The surface covered by the binder was a mostly helical stretch near the C-terminus of the target, a GrpB family protein from Acrocarpospora. It mixed hydrophobic side chains with charged and polar ones. The binder, a 72-residue minibinder, lay against it with its second and third helices.

Target sequence: MADKKRHEYEVVLTEYSSDWVTLYNEISGILAKSLAGWDIEMEAVGSRVVPELWSKPVLDIMIKVPPEARDQVDQVITGMGLTRMNIAELGGRTFYRRWGPDGNPDLHIHVVNEYQWQHSHERVFRDRLLRNRDMALSYSHMKRLLLDLSDGDAAAYSRAKNEFIRCLDTILNDLPPKP

Starting binder sequence: MTKEEYFEKYKKAVLKVKNSKKLTKKNKREVKKIAKVLLKMFEKSPEKKILKGMIEFFEFVNKFFLEKGEEK

Modelled complex:
Amino acid sequence: MADKKRHEYEVVLTEYSSDWVTLYNEISGILAKSLAGWDIEMEAVGSRVVPELWSKPVLDIMIKVPPEARDQVDQVITGMGLTRMNIAELGGRTFYRRWGPDGNPDLHIHVVNEYQWQHSHERVFRDRLLRNRDMALSYSHMKRLLLDLSDGDAAAYSRAKNEFIRCLDTILNDLPPKP
Amino acid sequence: MTKEEYFEKYKKAVLKVKNSKKLTKKNKREVKKIAKVLLKMFEKSPEKKILKGMIEFFEFVNKFFLEKGEEK
């Protein structure tokens, strides 16, 4: 009767740290070398790279690849120890996760095509938060509130966070022209 | 709807969230901080669409988290 012990993944937010830069340089360097024959582009995305934000201690890397490279990219990324995740709500992008020694994720890689790259809310939203400190602070406070209200329900937290991002994008994207 | 009407709607939306019995003291402090920062953004660019987005956020929070367990 030992089946009552469960390891549950919990959403945890931490303060900003620039530690992600070293990891990004390491991972992007491996990817660039292993995929040198392909036309690729990479960026660190998500909340982890924005000063003033509390975020999960997970680095998100987005990599744009041609469709023809998808199989080789999959082999390189899984060969690095990441697991391909089946998440239907990522709009058809391929998502890979690495688990850290503490049992929590510490690295995500998002493999996208050109269309997905150009229309990435993660890149656009990141850039807006970098340019607007008050927006970044409001988003940080919002995430802490939503985490508490979700009460350990990671799916509810994610859904609510995405709704806030949608509402906030409407504010920024839907500003009327200056008079 | 006028800016004044939107602003009153915003205040009501915030108040409805802040008065929920489901919020802890910590939650109420976070709501206050969020609402204050959003108002600061509105003061810098006082346009109706900014208030609309702010209202939508607080209405979502109330509907998604707070009203689910509360019957009117």

Nothing here was measured in an assay: every structure and every outcome was a computational prediction. Each step mutated the best design so far, called the reference, and was compared with it. Below, residues numbered up to 72 belong to the binder, and those above 130 to the target.

## Step 1: Val31Tyr and Lys49Tyr

When Val31Tyr and Lys49Tyr were introduced, the predicted complex was weaker. Val31, in helix 2, had packed against the target's Leu145, which the much larger tyrosine only grazed. In helix 3, Tyr49 kept the lysine's contact with Asp174 and added Ile171, but removed a positive charge beside an acidic residue. Either change could have caused the loss, and neither was kept.

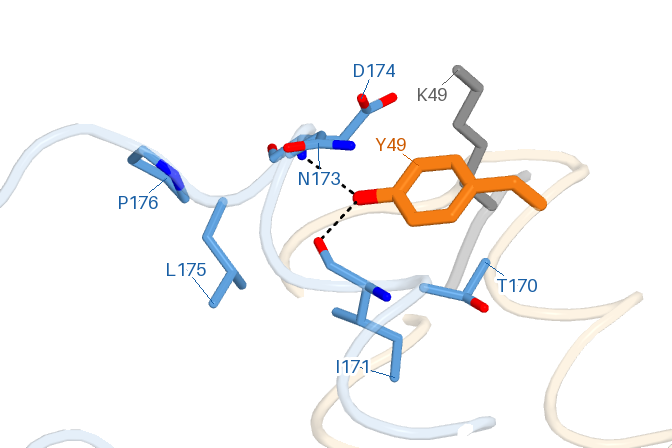
Lys49Tyr near the target's Ile171 and Asp174, with the old side chain in gray, the new one in orange and target residues in blue. Here and below, any dashes link polar atoms that lie close in one sampled model; the discussion ignores those that don't recur across predictions.

## Step 2: Lys33Pro

For this binder, Lys33Pro was predicted to be binding-neutral. Proline rested on the target's His141 as lysine had, and the binder's Leu38 gained a contact with Leu168. Proline usually disturbs a helix, but helix 2 appeared to accommodate it here. With no gain, the reference stayed as it was.

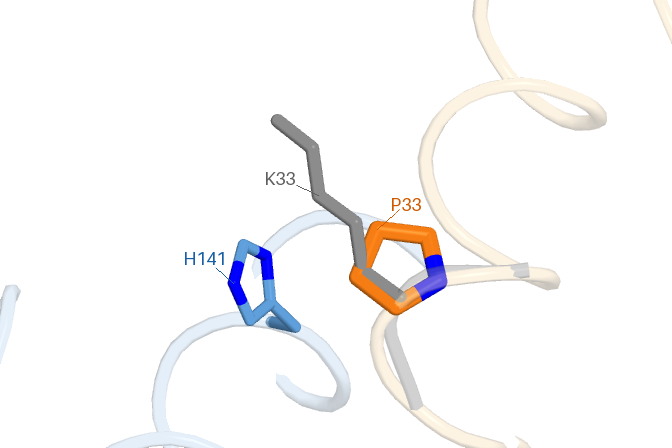
Lys33Pro beside the target's His141.

## Step 3: Phe60Leu

Owing to Phe60Leu, the modelled complex weakened greatly. Phe60, in helix 3, had lain against the target's Ala160 and Glu163, whereas the variant could not be placed on the target with confidence. Leucine was evidently a poor substitute in this design despite being hydrophobic, though there were no new contacts to show why. Phe60 was retained.

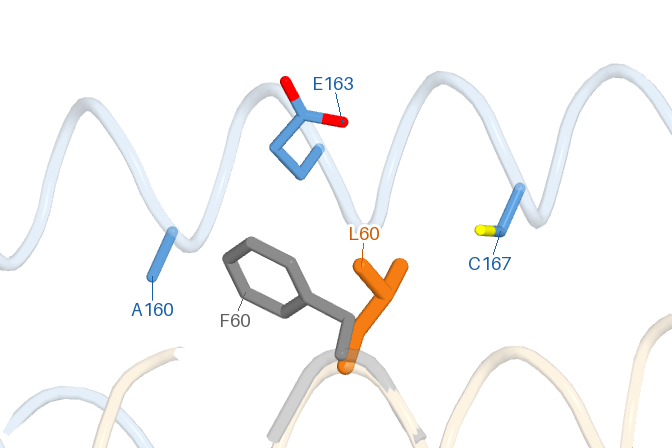
Phe60Leu with the target's Ala160, Glu163 and Cys167.

## Step 4: Glu30Leu, Phe64Tyr and Leu66Ala

The Glu30Leu, Phe64Tyr and Leu66Ala variant showed a large loss in predicted binding relative to the reference. No reliable arrangement of the complex emerged. Glu30 had hydrogen-bonded to the target's His141, which a leucine side chain cannot do. Phe64 had packed on Ala156 and Arg159, where tyrosine would add a hydroxyl, and Leu66 had only brushed Leu149. The damage could not be assigned to any one mutation, and all were dropped.

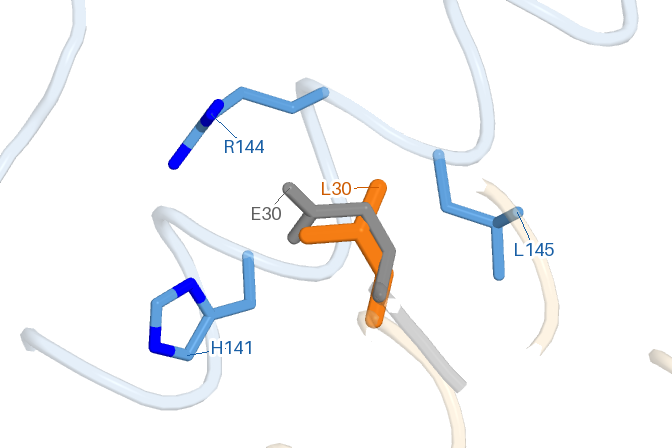
Glu30Leu with the target's His141, Arg144 and Leu145.

## Step 5: Phe64Ile

What Phe64Ile did was sharply reduce predicted binding. The phenyl ring had reached from helix 3 to the target's Ala156 and Arg159, and with isoleucine the binder's position became uncertain. Isoleucine is shorter and branches close to the backbone, so it may have been unable to cover that patch. The reference was unchanged.

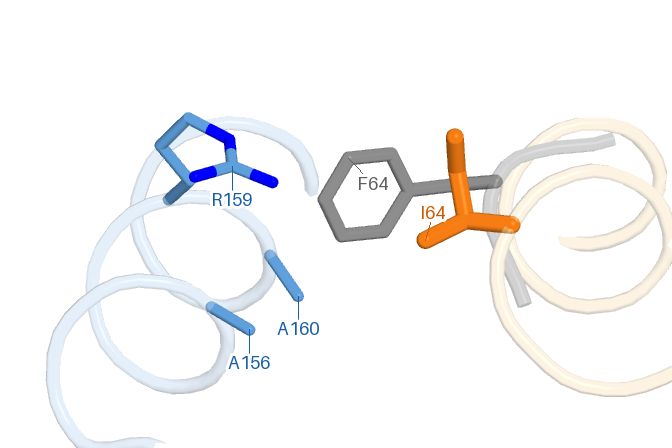
Phe64Ile facing the target's Ala156, Arg159 and Ala160.

## Step 6: Ile50Thr and Gly53Ala

With Ile50Thr and Gly53Ala in place, the modelled complex was tighter. Ile50 had packed on the target's Ile171 and Leu175, and the smaller threonine kept only Ile171. One turn along helix 3, Gly53 had scarcely reached Cys167 and Ile171, whereas alanine set its methyl group on Thr170. Elsewhere, the binder's Ile34 and Leu38 gained Phe164 and Met41 gained Ile171, while Phe65 lost Leu146.

Alanine favors a helix more than glycine does, and the redistributed bulk may have let both helices settle better. The mutations were not tested separately, and both entered the new reference.

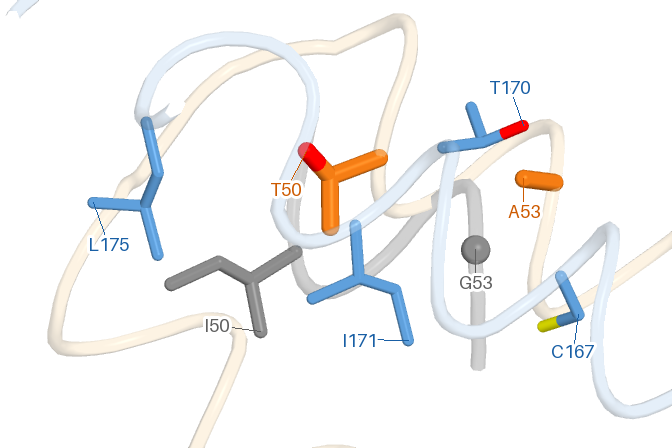
Ile50Thr and Gly53Ala against the target's Cys167, Thr170, Ile171 and Leu175.

## Step 7: Ile34Leu, Ala53Ser and Phe60Leu

Together, Ile34Leu, Ala53Ser and Phe60Leu strongly hindered predicted binding. In helix 2, Leu34 kept the target's His141, Met142 and Phe164 but traded Leu145 for Ser138. Ser53 added Cys167 to its contact with Thr170, and Leu60 lost Arg159, which Phe60 touched in this reference. Even a new salt bridge from the binder's Glu30 to Arg144 did not compensate. Phe60Leu was a plausible cause, having been harmful alone, but the others may have contributed. None was carried forward.

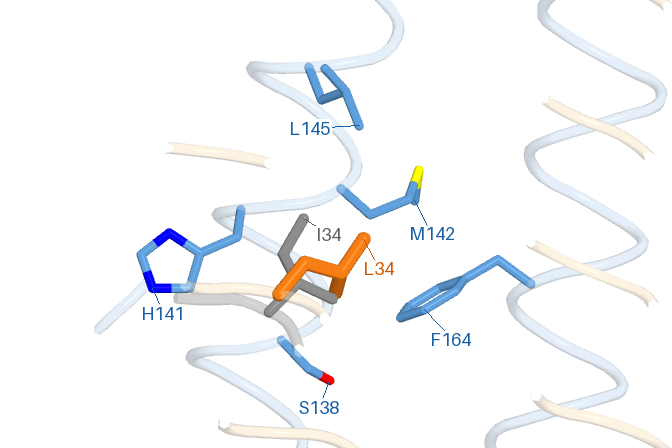
Ile34Leu among the target's Ser138, His141, Met142, Leu145 and Phe164.

## Step 8: Lys44Tyr and Phe64Met

After Lys44Tyr and Phe64Met, the computed complex held about as well as before. Lys44, in the loop between the two helices, had formed a salt bridge with the target's Asp134, while tyrosine found no lasting partner. Met64 preserved the packing on Ala156 and Arg159, and the neighboring Phe65 also reached Ala156. This suggested that the salt bridge was dispensable and that a long, flexible side chain could fit position 64 where isoleucine had not, although opposing effects might have cancelled. The reference stood.

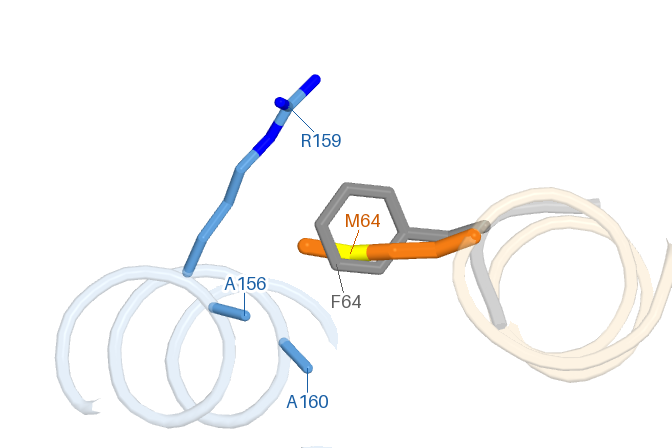
Phe64Met with the target's Ala156, Arg159 and Ala160.

## Step 9: Lys49Tyr and Phe65Pro

For the Lys49Tyr and Phe65Pro variant, predicted binding fell far below that of the reference. The binder had no dependable placement on the target. In the reference, Lys49 made a salt bridge with Asp174, and Phe65 packed on Leu149, Ser150 and Ala160. The pair thus removed a charge at one end of helix 3 and a large ring at the other, where proline could also distort the backbone. Their shares of the loss were unknown, and both were discarded.

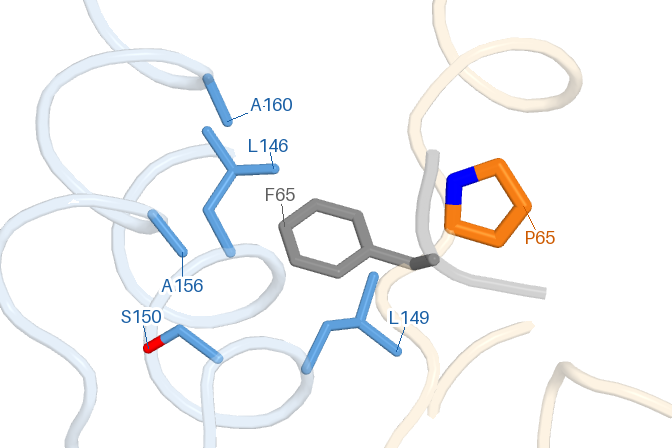
Phe65Pro near the target's Leu146, Leu149, Ser150, Ala156 and Ala160.

## Step 10: Glu47Arg and Leu66His

Glu47Arg and Leu66His cut predicted binding severely, leaving no trustworthy model of the complex. Glu47, in the loop, had made only marginal contact with the target's Asp174, as had Leu66, in helix 3, with Leu149. Arginine near an aspartate might even have looked attractive. The contacts did not explain this result, and the reference was kept.

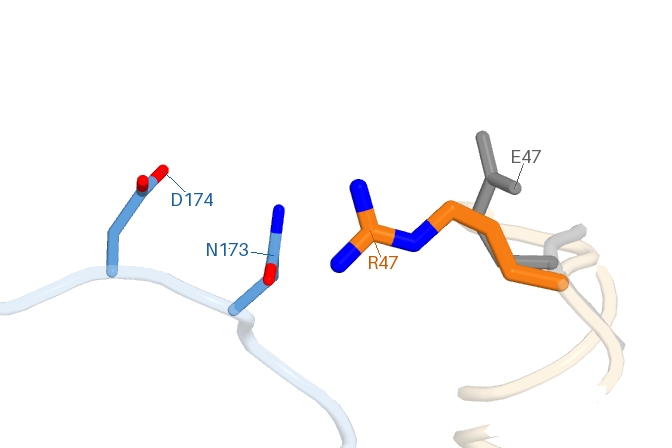
Glu47Arg beside the target's Asn173 and Asp174.

## Step 11: Lys40Arg and Phe60Ile

When Lys40Arg and Phe60Ile were introduced, the predicted complex was much weaker. Arg40, in helix 2, maintained the lysine's salt bridge with the target's Asp134. Ile60 kept Ala160 and Glu163 but exchanged Arg159 for Phe164. Meanwhile the binder's Ile34 and Leu38 lost Phe164 and Met54 lost Ile171, although a few contacts formed elsewhere. Since the salt bridge survived, position 60 was the likelier source of trouble, but this pair could not prove it. Neither mutation was adopted.

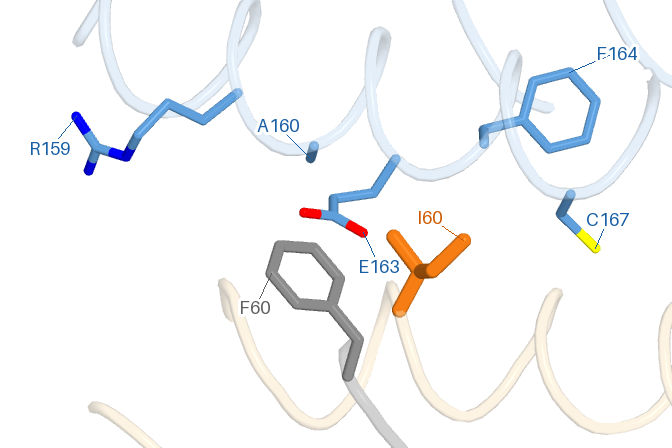
Phe60Ile with the target's Arg159, Ala160, Glu163, Phe164 and Cys167.

## Step 12: Met41Leu

Met41Leu made little difference to predicted binding. From the end of helix 2, methionine had spanned the target's Met135, Ile171 and Leu172, while the shorter leucine reached only Met135. The extra reach apparently counted for little in this design. The reference kept Met41.

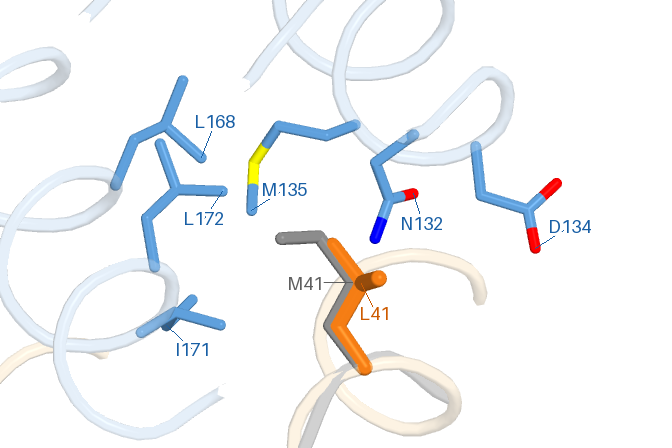
Met41Leu near the target's Met135, Ile171 and Leu172.

## Step 13: Asn27Ile, Ser45Trp and Lys49Leu

Owing to Asn27Ile, Ser45Trp and Lys49Leu, the modelled complex weakened drastically. Its geometry could no longer be predicted with confidence. Asn27, in helix 2, had packed on the target's Leu145 and hydrogen-bonded to Asp148, and Lys49 had paired with Asp174. Hydrophobic side chains could make neither polar interaction. Tryptophan also added great bulk in the loop, where Ser45 had just skimmed Ile171 and Asp174. Any of these could have mattered, and all were set aside.

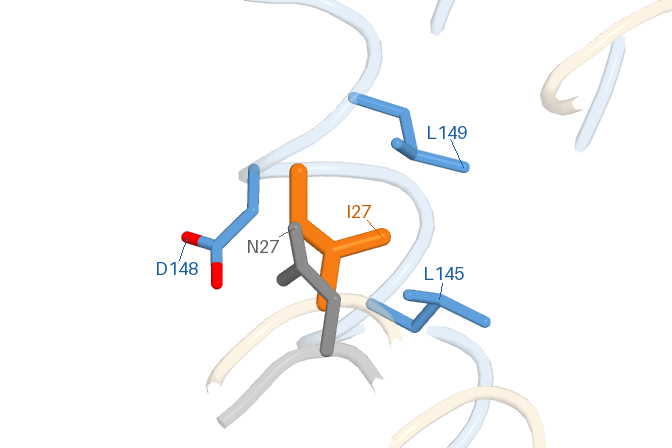
Asn27Ile near the target's Leu145, Asp148 and Leu149, with the variant laid onto the earlier design's pose.

## Step 14: Glu30His, Val37Phe and Phe60Thr

The Glu30His, Val37Phe and Phe60Thr variant gave a gain in predicted binding over the reference. His30 preserved the hydrogen bond to the target's His141 and packed on Arg144 and Leu145. Phe37, also in helix 2, added Met135 to the valine's contacts with Asp134 and Ser138. Thr60 kept Ala160 and Glu163 but lost Arg159. The binder's Glu56 gained a salt bridge with Arg166, though it also approached the like-charged Glu163, and some packing on Phe164, Cys167 and Ile171 shifted or was lost.

Position 60 therefore did not strictly require a ring. A small polar residue may have suited the spot beside Glu163 better than leucine or isoleucine, or the larger side chains on helix 2 may have offset a cost. All three mutations passed into the new reference.

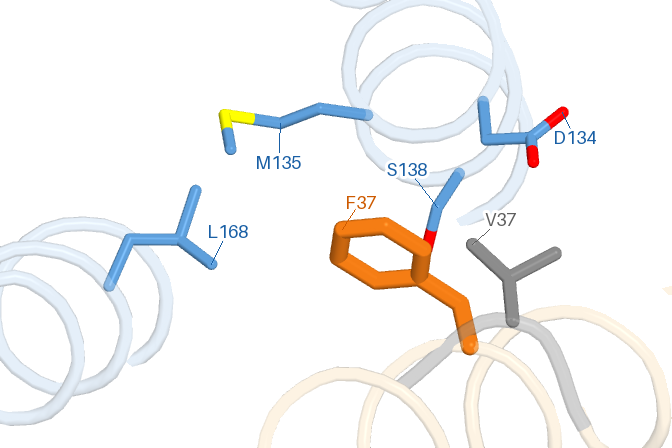
Val37Phe against the target's Asp134, Met135, Ser138 and Leu168.

## Step 15: Phe57Pro

What Phe57Pro did was boost predicted binding. Phe57, in the middle of helix 3, had packed on the target's Met142, Glu163 and Phe164. Proline kept Phe164, lost the others and gained Cys167. Helix 2 adjusted too: Phe37 moved from Met135 to Leu137, Leu38 left Phe164 for Met135 and Ser138, and Ile34 lost Leu145. A compact residue, or a slight bend in the helix, may have let the binder seat better, though the contacts alone did not settle this. The mutation was kept.

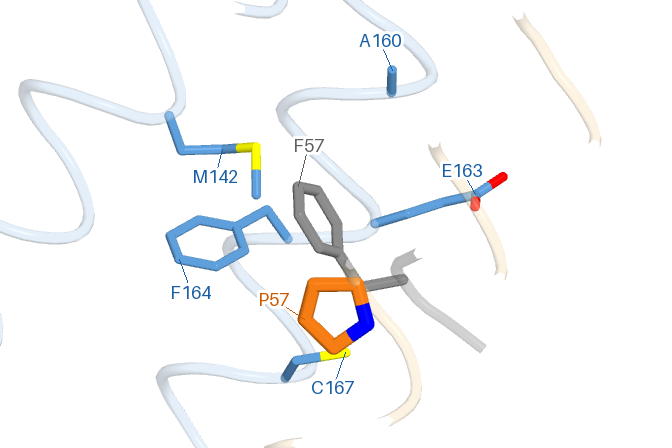
Phe57Pro with the target's Met142, Ala160, Glu163, Phe164 and Cys167.

## The final design

The design from step 15 was the best overall. It carried Glu30His, Val37Phe, Ile50Thr, Gly53Ala, Phe57Pro and Phe60Thr, and was predicted to bind far better than the starting design, with a confidently modelled interface.

Final binder sequence: MTKEEYFEKYKKAVLKVKNSKKLTKKNKRHVKKIAKFLLKMFEKSPEKKTLKAMIEPFETVNKFFLEKGEEK

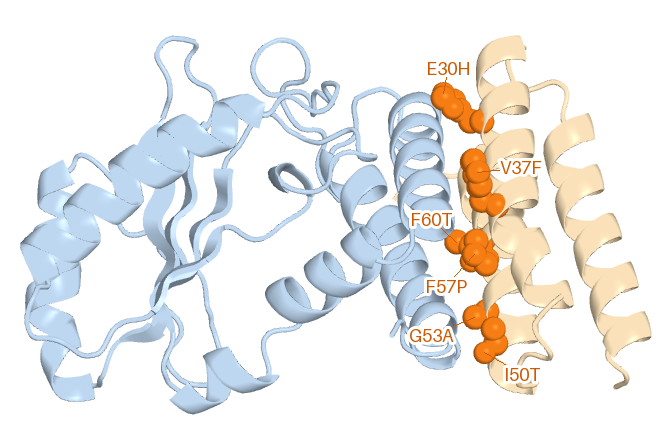
The whole final complex, with the target in pale blue, the binder in pale orange and the side chains that differ from the start as orange spheres.

## What this target wants from a binder

Along helix 2, the predictions favored hydrophobic packing flanked by polar partners. Val31, Ile34, Phe37 and Leu38 covered the target from Asp134 to Leu145. Asn27 and His30 hydrogen-bonded to Asp148 and His141, and Lys40 paired with Asp134.

Along helix 3, they favored small side chains facing the target's Phe164 to Asp174: Thr50, which finally hydrogen-bonded to Asp174, together with Ala53 and Pro57. Only the proline's benefit was shown in isolation. The far end carried large side chains, with phenylalanine or possibly methionine at 64, and Phe65 on Leu146, Leu149, Ser150 and Ala160. Position 60 accepted phenylalanine or, alongside other mutations, threonine, while positions 33, 41 and 44 tolerated the substitutions tried.

The clearest changes to avoid were leucine at 60 and isoleucine at 64, each predicted to be very harmful alone. The predictions also disfavored isoleucine at 60, proline at 65, hydrophobic replacements for the polar residues at 27, 30 and 49, and the loss of Leu66, although these were only tested in combination with other mutations.